Designing a minibinder against a Bacillota membrane protein

The target is a membrane protein from Bacillota, or possibly one domain of it: MTTITGGLAGIPGFVGFGSSAPGLVDLGATIDLTGAAATNLNFAYSVPRDGTITSIAAYFSTTAALSLVGSTITITAQLYSSTTPDNTFSPVAGTAVTLAPALTGILSVGTISNAILTGLAIPVTAQTRLLMVFSATAAGLTLINTVAGYASAGVVIS

The starting binder has 91 residues: GNYKKIVVGFLRFGEDGVKSWVFEIEYEEDVDAEEILKLLLEFQKENPDLKPESKKDVEKFAKKFAKFVEEKNPDLEAKAKGNVVYIRLKQ

Modelled complex:
Amino acid sequence: MTTITGGLAGIPGFVGFGSSAPGLVDLGATIDLTGAAATNLNFAYSVPRDGTITSIAAYFSTTAALSLVGSTITITAQLYSSTTPDNTFSPVAGTAVTLAPALTGILSVGTISNAILTGLAIPVTAQTRLLMVFSATAAGLTLINTVAGYASAGVVIS
Amino acid sequence: GNYKKIVVGFLRFGEDGVKSWVFEIEYEEDVDAEEILKLLLEFQKENPDLKPESKKDVEKFAKKFAKFVEEKNPDLEAKAKGNVVYIRLKQ
Repeated sequence: MTTITGGLAGIPGFVGFGSSAPGLVDLGATIDLTGAAATNLNFAYSVPRDGTITSIAAYFSTTAALSLVGSTITITAQLYSSTTPDNTFSPVAGTAVTLAPALTGILSVGTISNAILTGLAIPVTAQTRLLMVFSATAAGLTLINTVAGYASAGVVIS
Repeated sequence: GNYKKIVVGFLRFGEDGVKSWVFEIEYEEDVDAEEILKLLLEFQKENPDLKPESKKDVEKFAKKFAKFVEEKNPDLEAKAKGNVVYIRLKQ
């Protein structure tokens, strides 16, 4: 995941439930992975049976040190789905998770941000593809920031 | 309803691109799924060096997570088999 200058959203990272790729861009809008190599298509998890999404856990930790002077980085996880299914993913309403604490100050390796979102009742059908997208936003006196990290997400499907 | 599933994905951002791995938790219907999620987050916080970088690492993570579940919640039984952790209530 990468945060780029101006105090606005940087280049988001993508997490599938099997693989991920450096992402692009227009979070909240449809994400189109068509034309990506086969490895990009492996970043989504194919749901094997009908179920209900009830809870999401999201975790991020840094893998490189970073000093943030006067800046704050907030990590957000958002579930996306393709119900056709195909390589076009739309955000799943109600699944945005803001991880805490926000990252600020001197970040040693292994600085952690996480969250759990519960109380969901989102139906999902067999063969739906799910993609968890992590993004970073910066606030404050940020010029250019790159956040290298390790992300994970758990999705409860009942 | 018998068994429910939690799908867990791991993602590492590095100079050589992005790498990810998956393991699954299968749990009996009576088990509180939100408790499992809390234990997963706690386990990762207590074991920051356990960051899977291969399929073998995911299996190691799964085995250690299963032990952690039983250590933290004596009402639960947990067993890892490959990249799947099976969780049920004791008794």

The site has two parts. In one, the binder's first strand pairs with a target strand: binder residues Lys5, Val7, Gly9, Leu11 and Phe13 form backbone hydrogen bonds with target Ile157, Val155, Ala153, Ala151 and Gly149, respectively. The binder's second strand lies near the target segment from Phe17 to Pro22. In the other part, the binder's first helix rests Leu37 and Leu41 on a target sheet surface that includes Ala57, Tyr59 and Ile116.

All structures and outcomes here are computed, and none has been measured in an experiment. Each design is made from, and compared with, the best sequence so far, called the parent sequence.

1. As a result of K5V, predicted affinity holds. In the binder's first strand, Lys5 engages target Ile157 through a backbone hydrogen bond, and valine keeps that bond without adding a contact. The lysine's charge therefore seems dispensable. The starting binder remains the parent sequence.

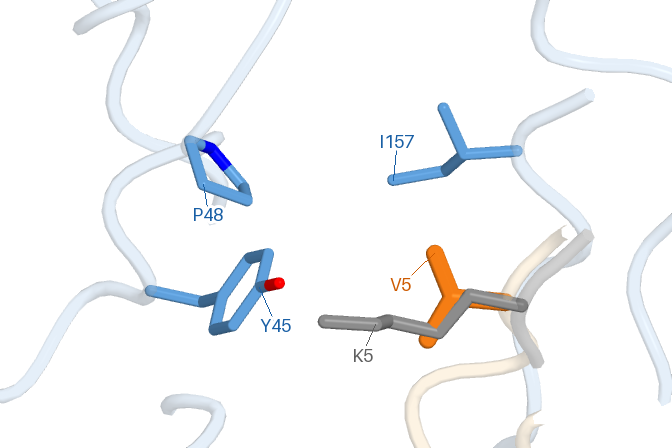
K5V beside target Tyr45, Pro48 and Ile157, with the old side chain in gray, the new one in orange and target residues in blue. Only one of the repeated predictions is pictured each time, with dashes for its possible hydrogen bonds; the text counts only contacts that most of the models share.

2. For the variant with K5A and V22K, the computed binding affinity holds steady. Alanine also preserves the backbone bond to target Ile157. On the second strand, binder Val22 sits against target Phe17 and Gly18, whereas lysine finds no lasting partner, and binder Phe13 stops packing against target Gly149. These contacts appear to be peripheral. Neither substitution is kept.

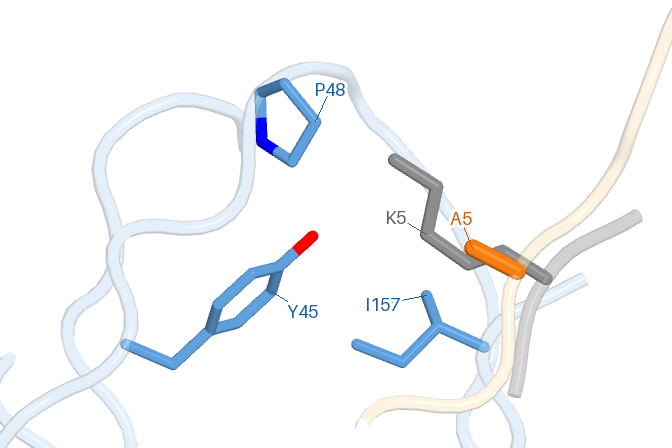
K5A with target Tyr45, Pro48 and Ile157.

3. The model estimates that V7D diminishes binding. Binder Val7, in the paired strand, lies against the rings of target Phe17 and Tyr45. With aspartate there, the binder cannot be placed reliably, so there are no new contacts to read. A likely cause is the cost of stripping water from a carboxylate to bury it against a largely nonpolar surface. Valine stays.

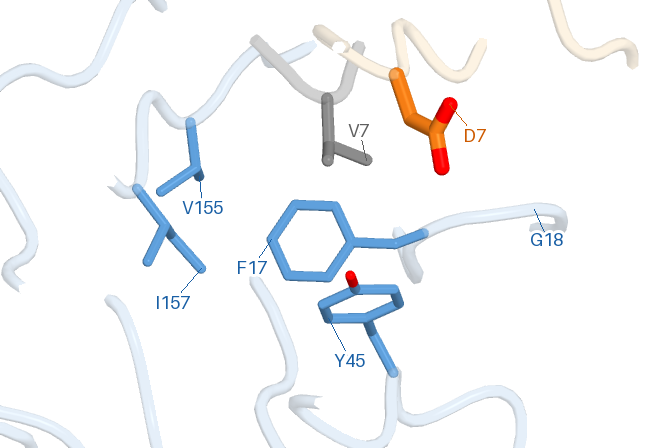
V7D among target Phe17, Tyr45, Val155 and Ile157.

4. Combining I6P and L11V yields a binder that is predicted to grip the target less firmly than the parent sequence. In the first strand, Ile6 covers target Gly154 and Val156, while Leu11 reaches target Val15, Ser20 and Ala151. The variant has no dependable bound structure. Proline lacks an amide hydrogen and tends to distort strands, and valine has less reach than leucine, so either could be responsible. Both are discarded.

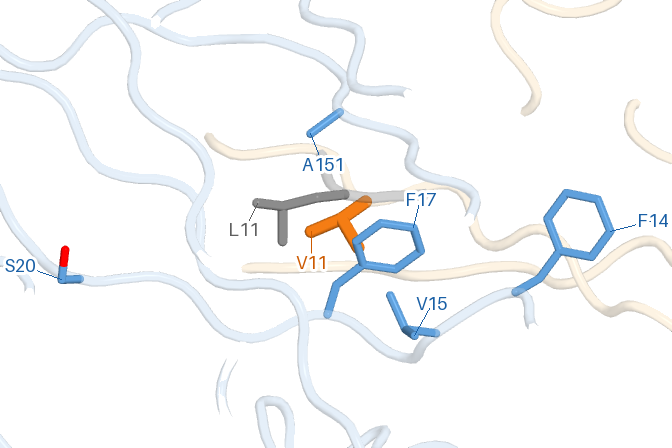
L11V near target Val15, Ser20 and Ala151.

5. Let's talk about L41G. It is predicted to hurt binding to the target. Leu41 projects from the binder's first helix onto target Ala57, Tyr59, Asn114 and Ile116, and with glycine the binder's placement becomes uncertain. Glycine offers no side chain to cover this patch and also destabilizes helices, so the loss may involve both packing and folding. The parent sequence keeps its leucine.

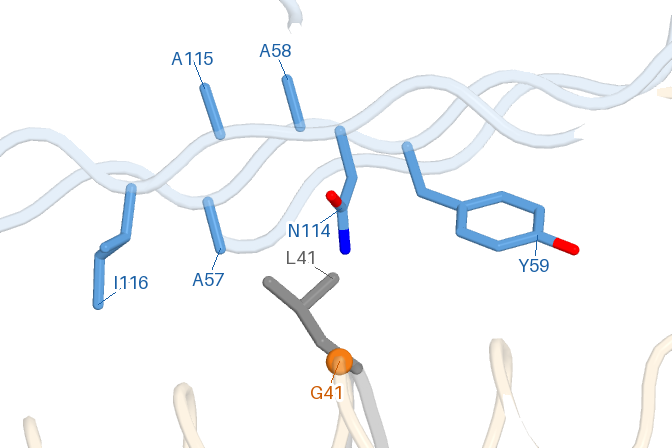
L41G facing target Ala57, Tyr59, Asn114 and Ile116.

6. In silico, V7E together with L11E should lower affinity for the target. Two nonpolar side chains on one face of the first strand become acidic, one at target Phe17 and Tyr45, the other at target Val15, Ser20 and Ala151. No trustworthy complex emerges. Burying charge is again a plausible problem, although the two effects cannot be separated. Neither substitution is carried forward.

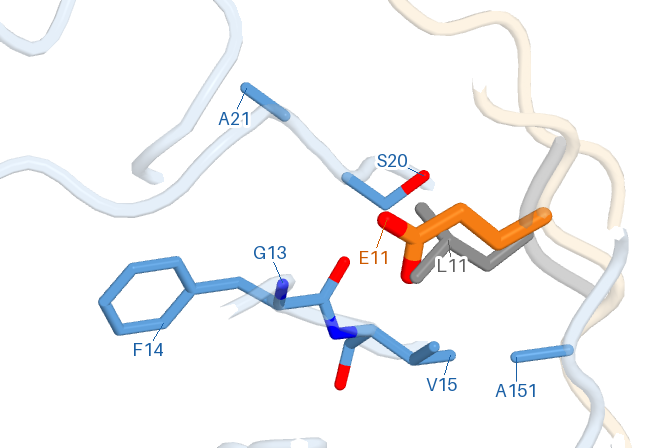
L11E with target Phe14, Val15, Ser20 and Ala151.

7. With F13I and V18I, modelled affinity stays about level. Binder Phe13, in the first strand, packs against target Met1 and Gly149; isoleucine retains only the backbone bond to Gly149. On the second strand, Ile18 meets target Ser20, Ala21 and Pro22 just as valine does. The ring at position 13 thus seems unnecessary in this setting, unless the larger residue at 18 compensates. The parent sequence is unchanged.

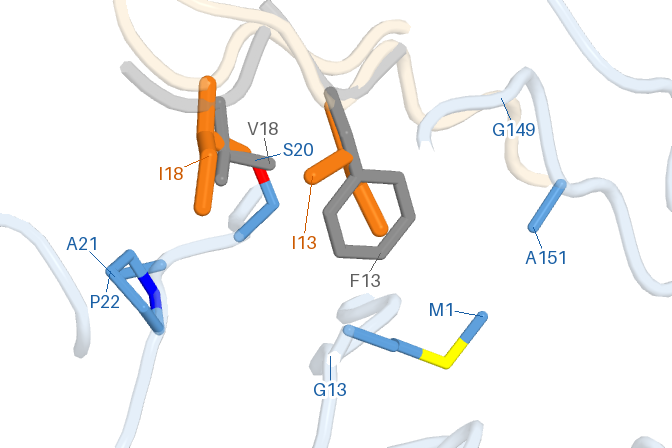
F13I and V18I alongside target Met1, Ser20, Ala21, Pro22 and Gly149.

8. For the K5I variant, the predicted binding affinity improves. Isoleucine keeps the backbone bond to target Ile157 and adds packing against target Pro48 and Arg49. Elsewhere, binder Leu11 gains contact with target Phe14, and binder Ser20 bonds to the backbone of target Gly16. Since valine and alanine bring no gain at position 5, the benefit probably comes from a nonpolar side chain long enough to reach the target loop. This design becomes the parent sequence.

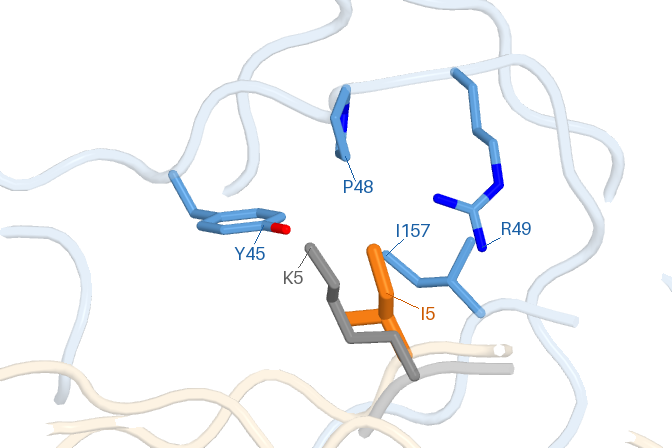
K5I beside target Tyr45, Pro48, Arg49 and Ile157.

9. By the model's estimate, V7N diminishes binding greatly. Valine's fit against target Phe17 and Tyr45 gives way to a complex too uncertain to interpret. Asparagine is uncharged, so charge alone cannot account for the results at binder position 7. Polarity in a nonpolar niche is an explanation that fits aspartate, glutamate and asparagine alike. The substitution is dropped.

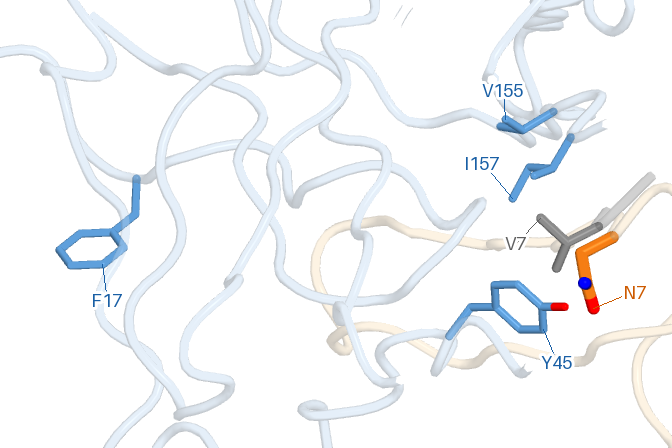
V7N with target Phe17, Tyr45, Val155 and Ile157.

10. F10D yields a binder expected to hold the target far less firmly than the parent sequence does. Binder Phe10 points from the opposite face of the first strand to Val7 and lies against target Tyr150 and Ser152. The aspartate variant has no well-defined binding position. A small charged group is presumably a poor replacement for a broad ring next to a tyrosine, and Phe10 is retained.

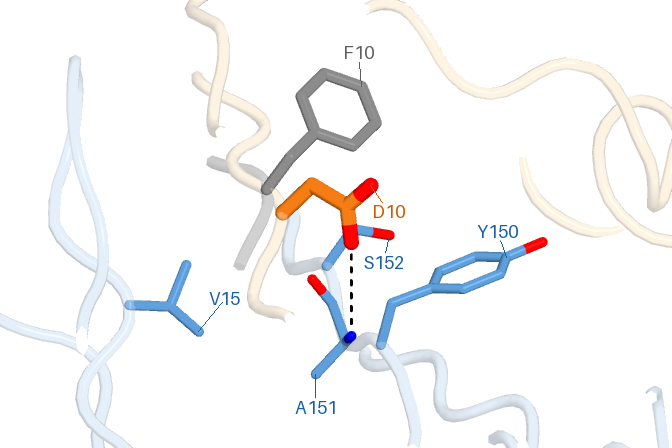
F10D near target Tyr150, Ala151 and Ser152.

11. Consider G9Q. It is predicted to help binding to the target. Gly9, midway along the binder's first strand, offers only a backbone bond to target Ala153. Glutamine keeps this and extends its side chain to hydrogen bond with the backbone of target Met132, which suggests that a polar group is useful when it has a partner. Binder Leu11 and Phe13 now touch target Phe134 and binder Glu24 meets target Tyr45, while Leu11 leaves target Phe14. G9Q joins K5I in the parent sequence.

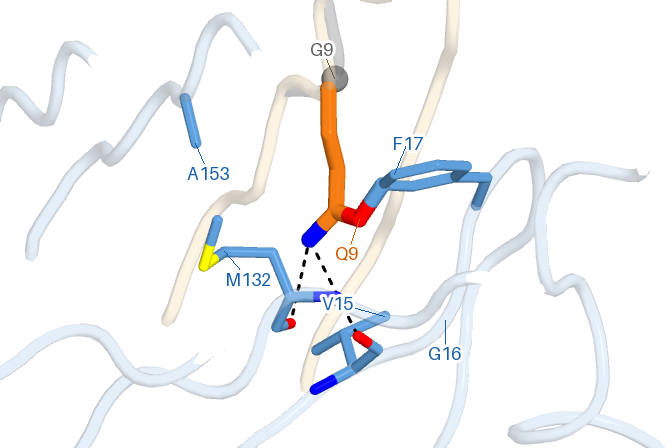
G9Q among target Phe17, Met132 and Ala153.

12. In silico, V7N on this new parent sequence should lower affinity sharply. Binder Val7 now packs against target Tyr45 and Val155. Asparagine keeps the Tyr45 contact and the backbone bond to Val155 but loses the packing against Val155, and binder Glu24 comes away from Tyr45. Backbone pairing apparently cannot make up for a poorly matched side chain, so valine remains.

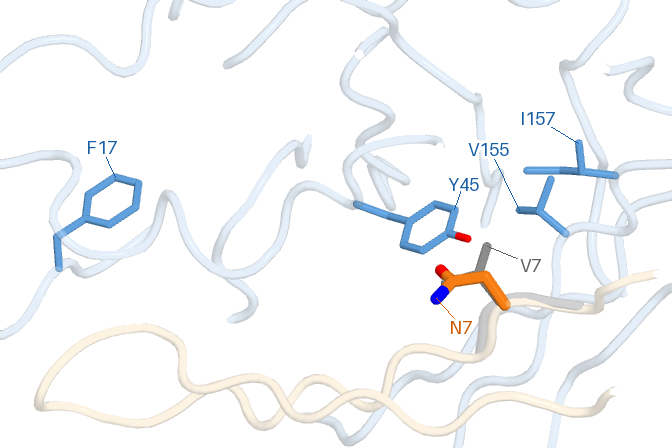
V7N in the Gln9 binder, with target Phe17, Tyr45, Val155 and Ile157.

13. As a result of V18K, computed affinity decreases. In the parent sequence, second-strand Val18 now only grazes target Ser19, and lysine makes similarly faint contact with target Asn40 and Phe43. Those contacts explain little. Farther off, binder Gln9 loses its bond to target Met132 and binder Leu37 loses contact with target Gly154, so the effect may come from a shift in how the binder sits. V18K is not kept.

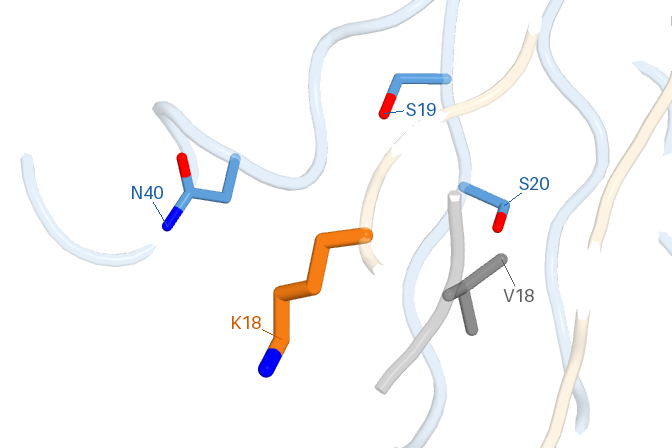
V18K near target Ser19, Ser20 and Asn40, with the old binder laid onto the new pose.

14. For the variant with L11Y and D16M, the predicted binding affinity declines steeply. Tyrosine keeps the contacts of binder Leu11 with target Phe134 and Ala151. In a binder loop, Asp16 brushes target Pro22, while methionine has no stable contact. The larger losses lie elsewhere: binder Ile5 leaves target Pro48, Gln9 loses its bond to target Met132, and Glu24 leaves target Tyr45. This design alone cannot apportion the blame, and both substitutions are set aside.

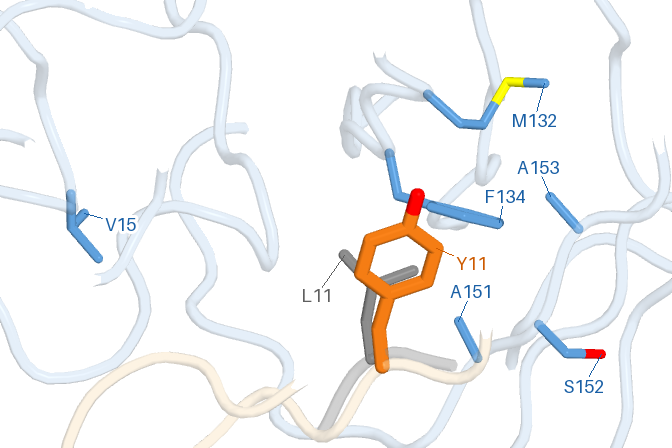
L11Y in the double variant, with target Met132, Phe134 and Ala151.

15. The model estimates that L11Y alone diminishes binding. Tyrosine again touches target Phe134 and Ala151, but binder Gln9 again loses its bond to target Met132, and binder Lys45 parts from target Ile112. Positions 9 and 11 are neighbors on one face of the strand, so the bulkier ring may crowd the glutamine. The steeper drop in the previous design suggests that D16M adds a cost there. Leucine stays.

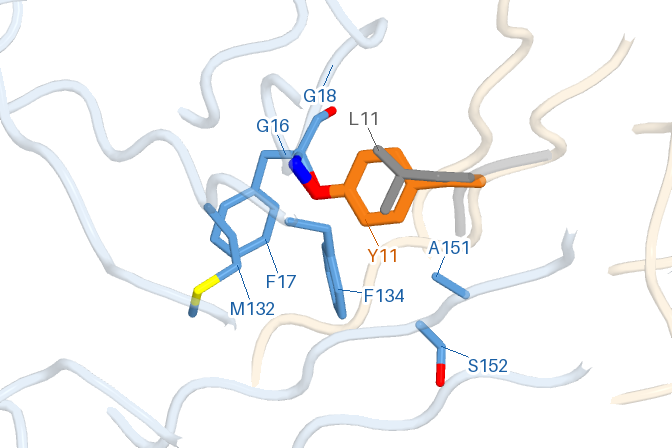
L11Y alone, with target Phe17, Met132, Phe134 and Ala151.

16. S20G with K51M yields a binder predicted to grip the target far more firmly than the parent sequence. Binder Ser20, on the second strand, has no persistent contact at this stage, and glycine just brushes target Phe43. In a binder loop, Lys51 lies against target Tyr150, whereas methionine spans both Tyr59 and Tyr150; its flexible, sulfur-containing side chain suits aromatic rings. Binder Gln9 also gains packing with target Met132, Leu11 reaches target Phe43, and the backbone of Gln44 bonds to target Tyr59. Glycine may allow a closer approach, but neither substitution is tested alone. Both enter the parent sequence.

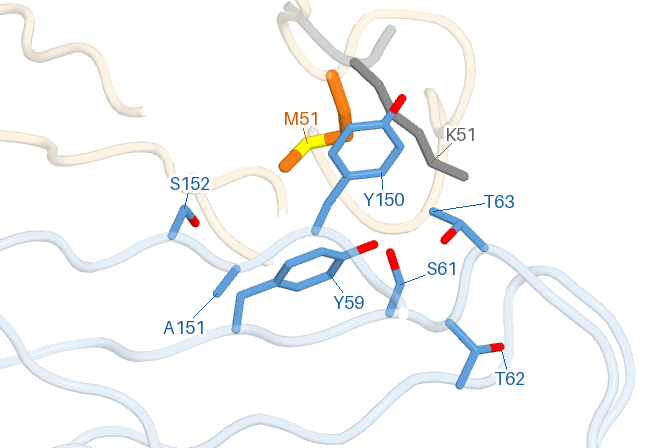
K51M with target Tyr59, Ser61 and Tyr150.

17. Let's talk about F13M with E24L. The pair is predicted to hurt binding severely. At binder position 13, methionine keeps target Met1 and the backbone bond to Gly149, but trades packing against target Phe134 and Gly149 for Val15, Phe60 and Ala151. On the second strand, Leu24 still touches target Tyr45 but cannot make glutamate's hydrogen bond to it. Binder Ile5, Val7 and Gln9 also lose packing with target Pro48, Val155 and Phe43, respectively. Either the missing ring or the missing bond could unsettle the strand, and neither substitution is kept.

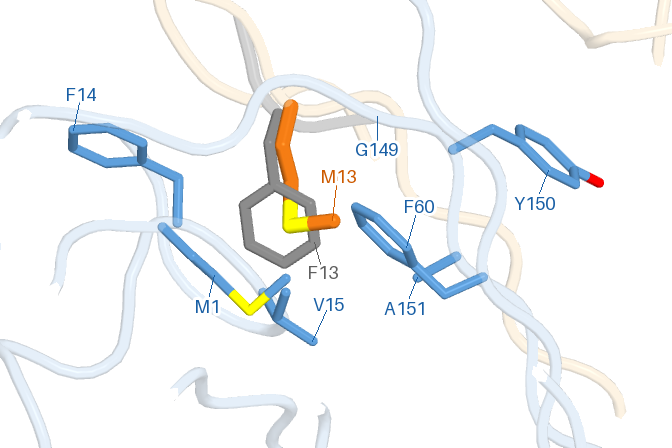
F13M among target Met1, Val15, Phe60, Gly149 and Ala151.

The best sequence overall is design 16, which carries K5I, G9Q, S20G and K51M and is predicted to bind far better than the starting binder, with a confidently modelled interface: GNYKIIVVQFLRFGEDGVKGWVFEIEYEEDVDAEEILKLLLEFQKENPDLMPESKKDVEKFAKKFAKFVEEKNPDLEAKAKGNVVYIRLKQ

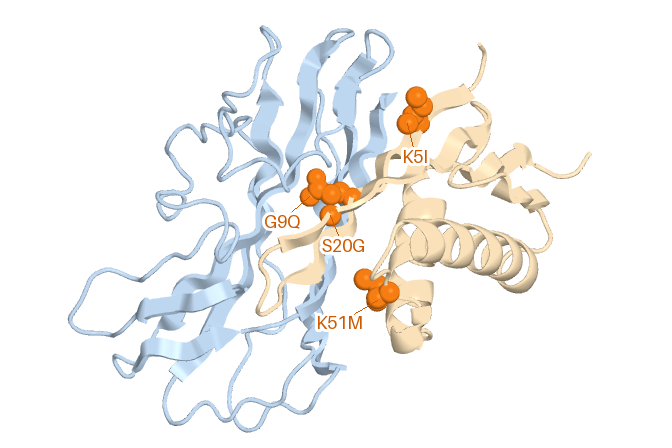
The whole final complex, with the target in pale blue, the binder in pale orange and side chains that differ from the start as orange spheres.

For this target, the predictions favor a binder strand that pairs with target residues Gly149 to Ile157 and carries well-fitted side chains. On the binder, that means isoleucine at 5 to reach target Pro48, nonpolar valine at 7, glutamine at 9 to bond with the backbone of target Met132, phenylalanine at 10 and leucine at 11. Away from this strand, they favor leucine at 41 on the helix, and methionine at 51 against the two target tyrosines in combination with glycine at 20. Binder Phe13 and Glu24 are best kept in the final setting, although an earlier design tolerates isoleucine at 13.

The predictions disfavor polar or acidic residues at binder position 7, aspartate at 10, tyrosine at 11, lysine at 18 and glycine at 41. Proline at 6, valine or glutamate at 11 and methionine at 16 are also suspect, though each appears only alongside another substitution. Overall, the modelled interface rewards nonpolar side chains of suitable size around an intact strand pairing, with polar groups placed where the target offers a hydrogen bond partner.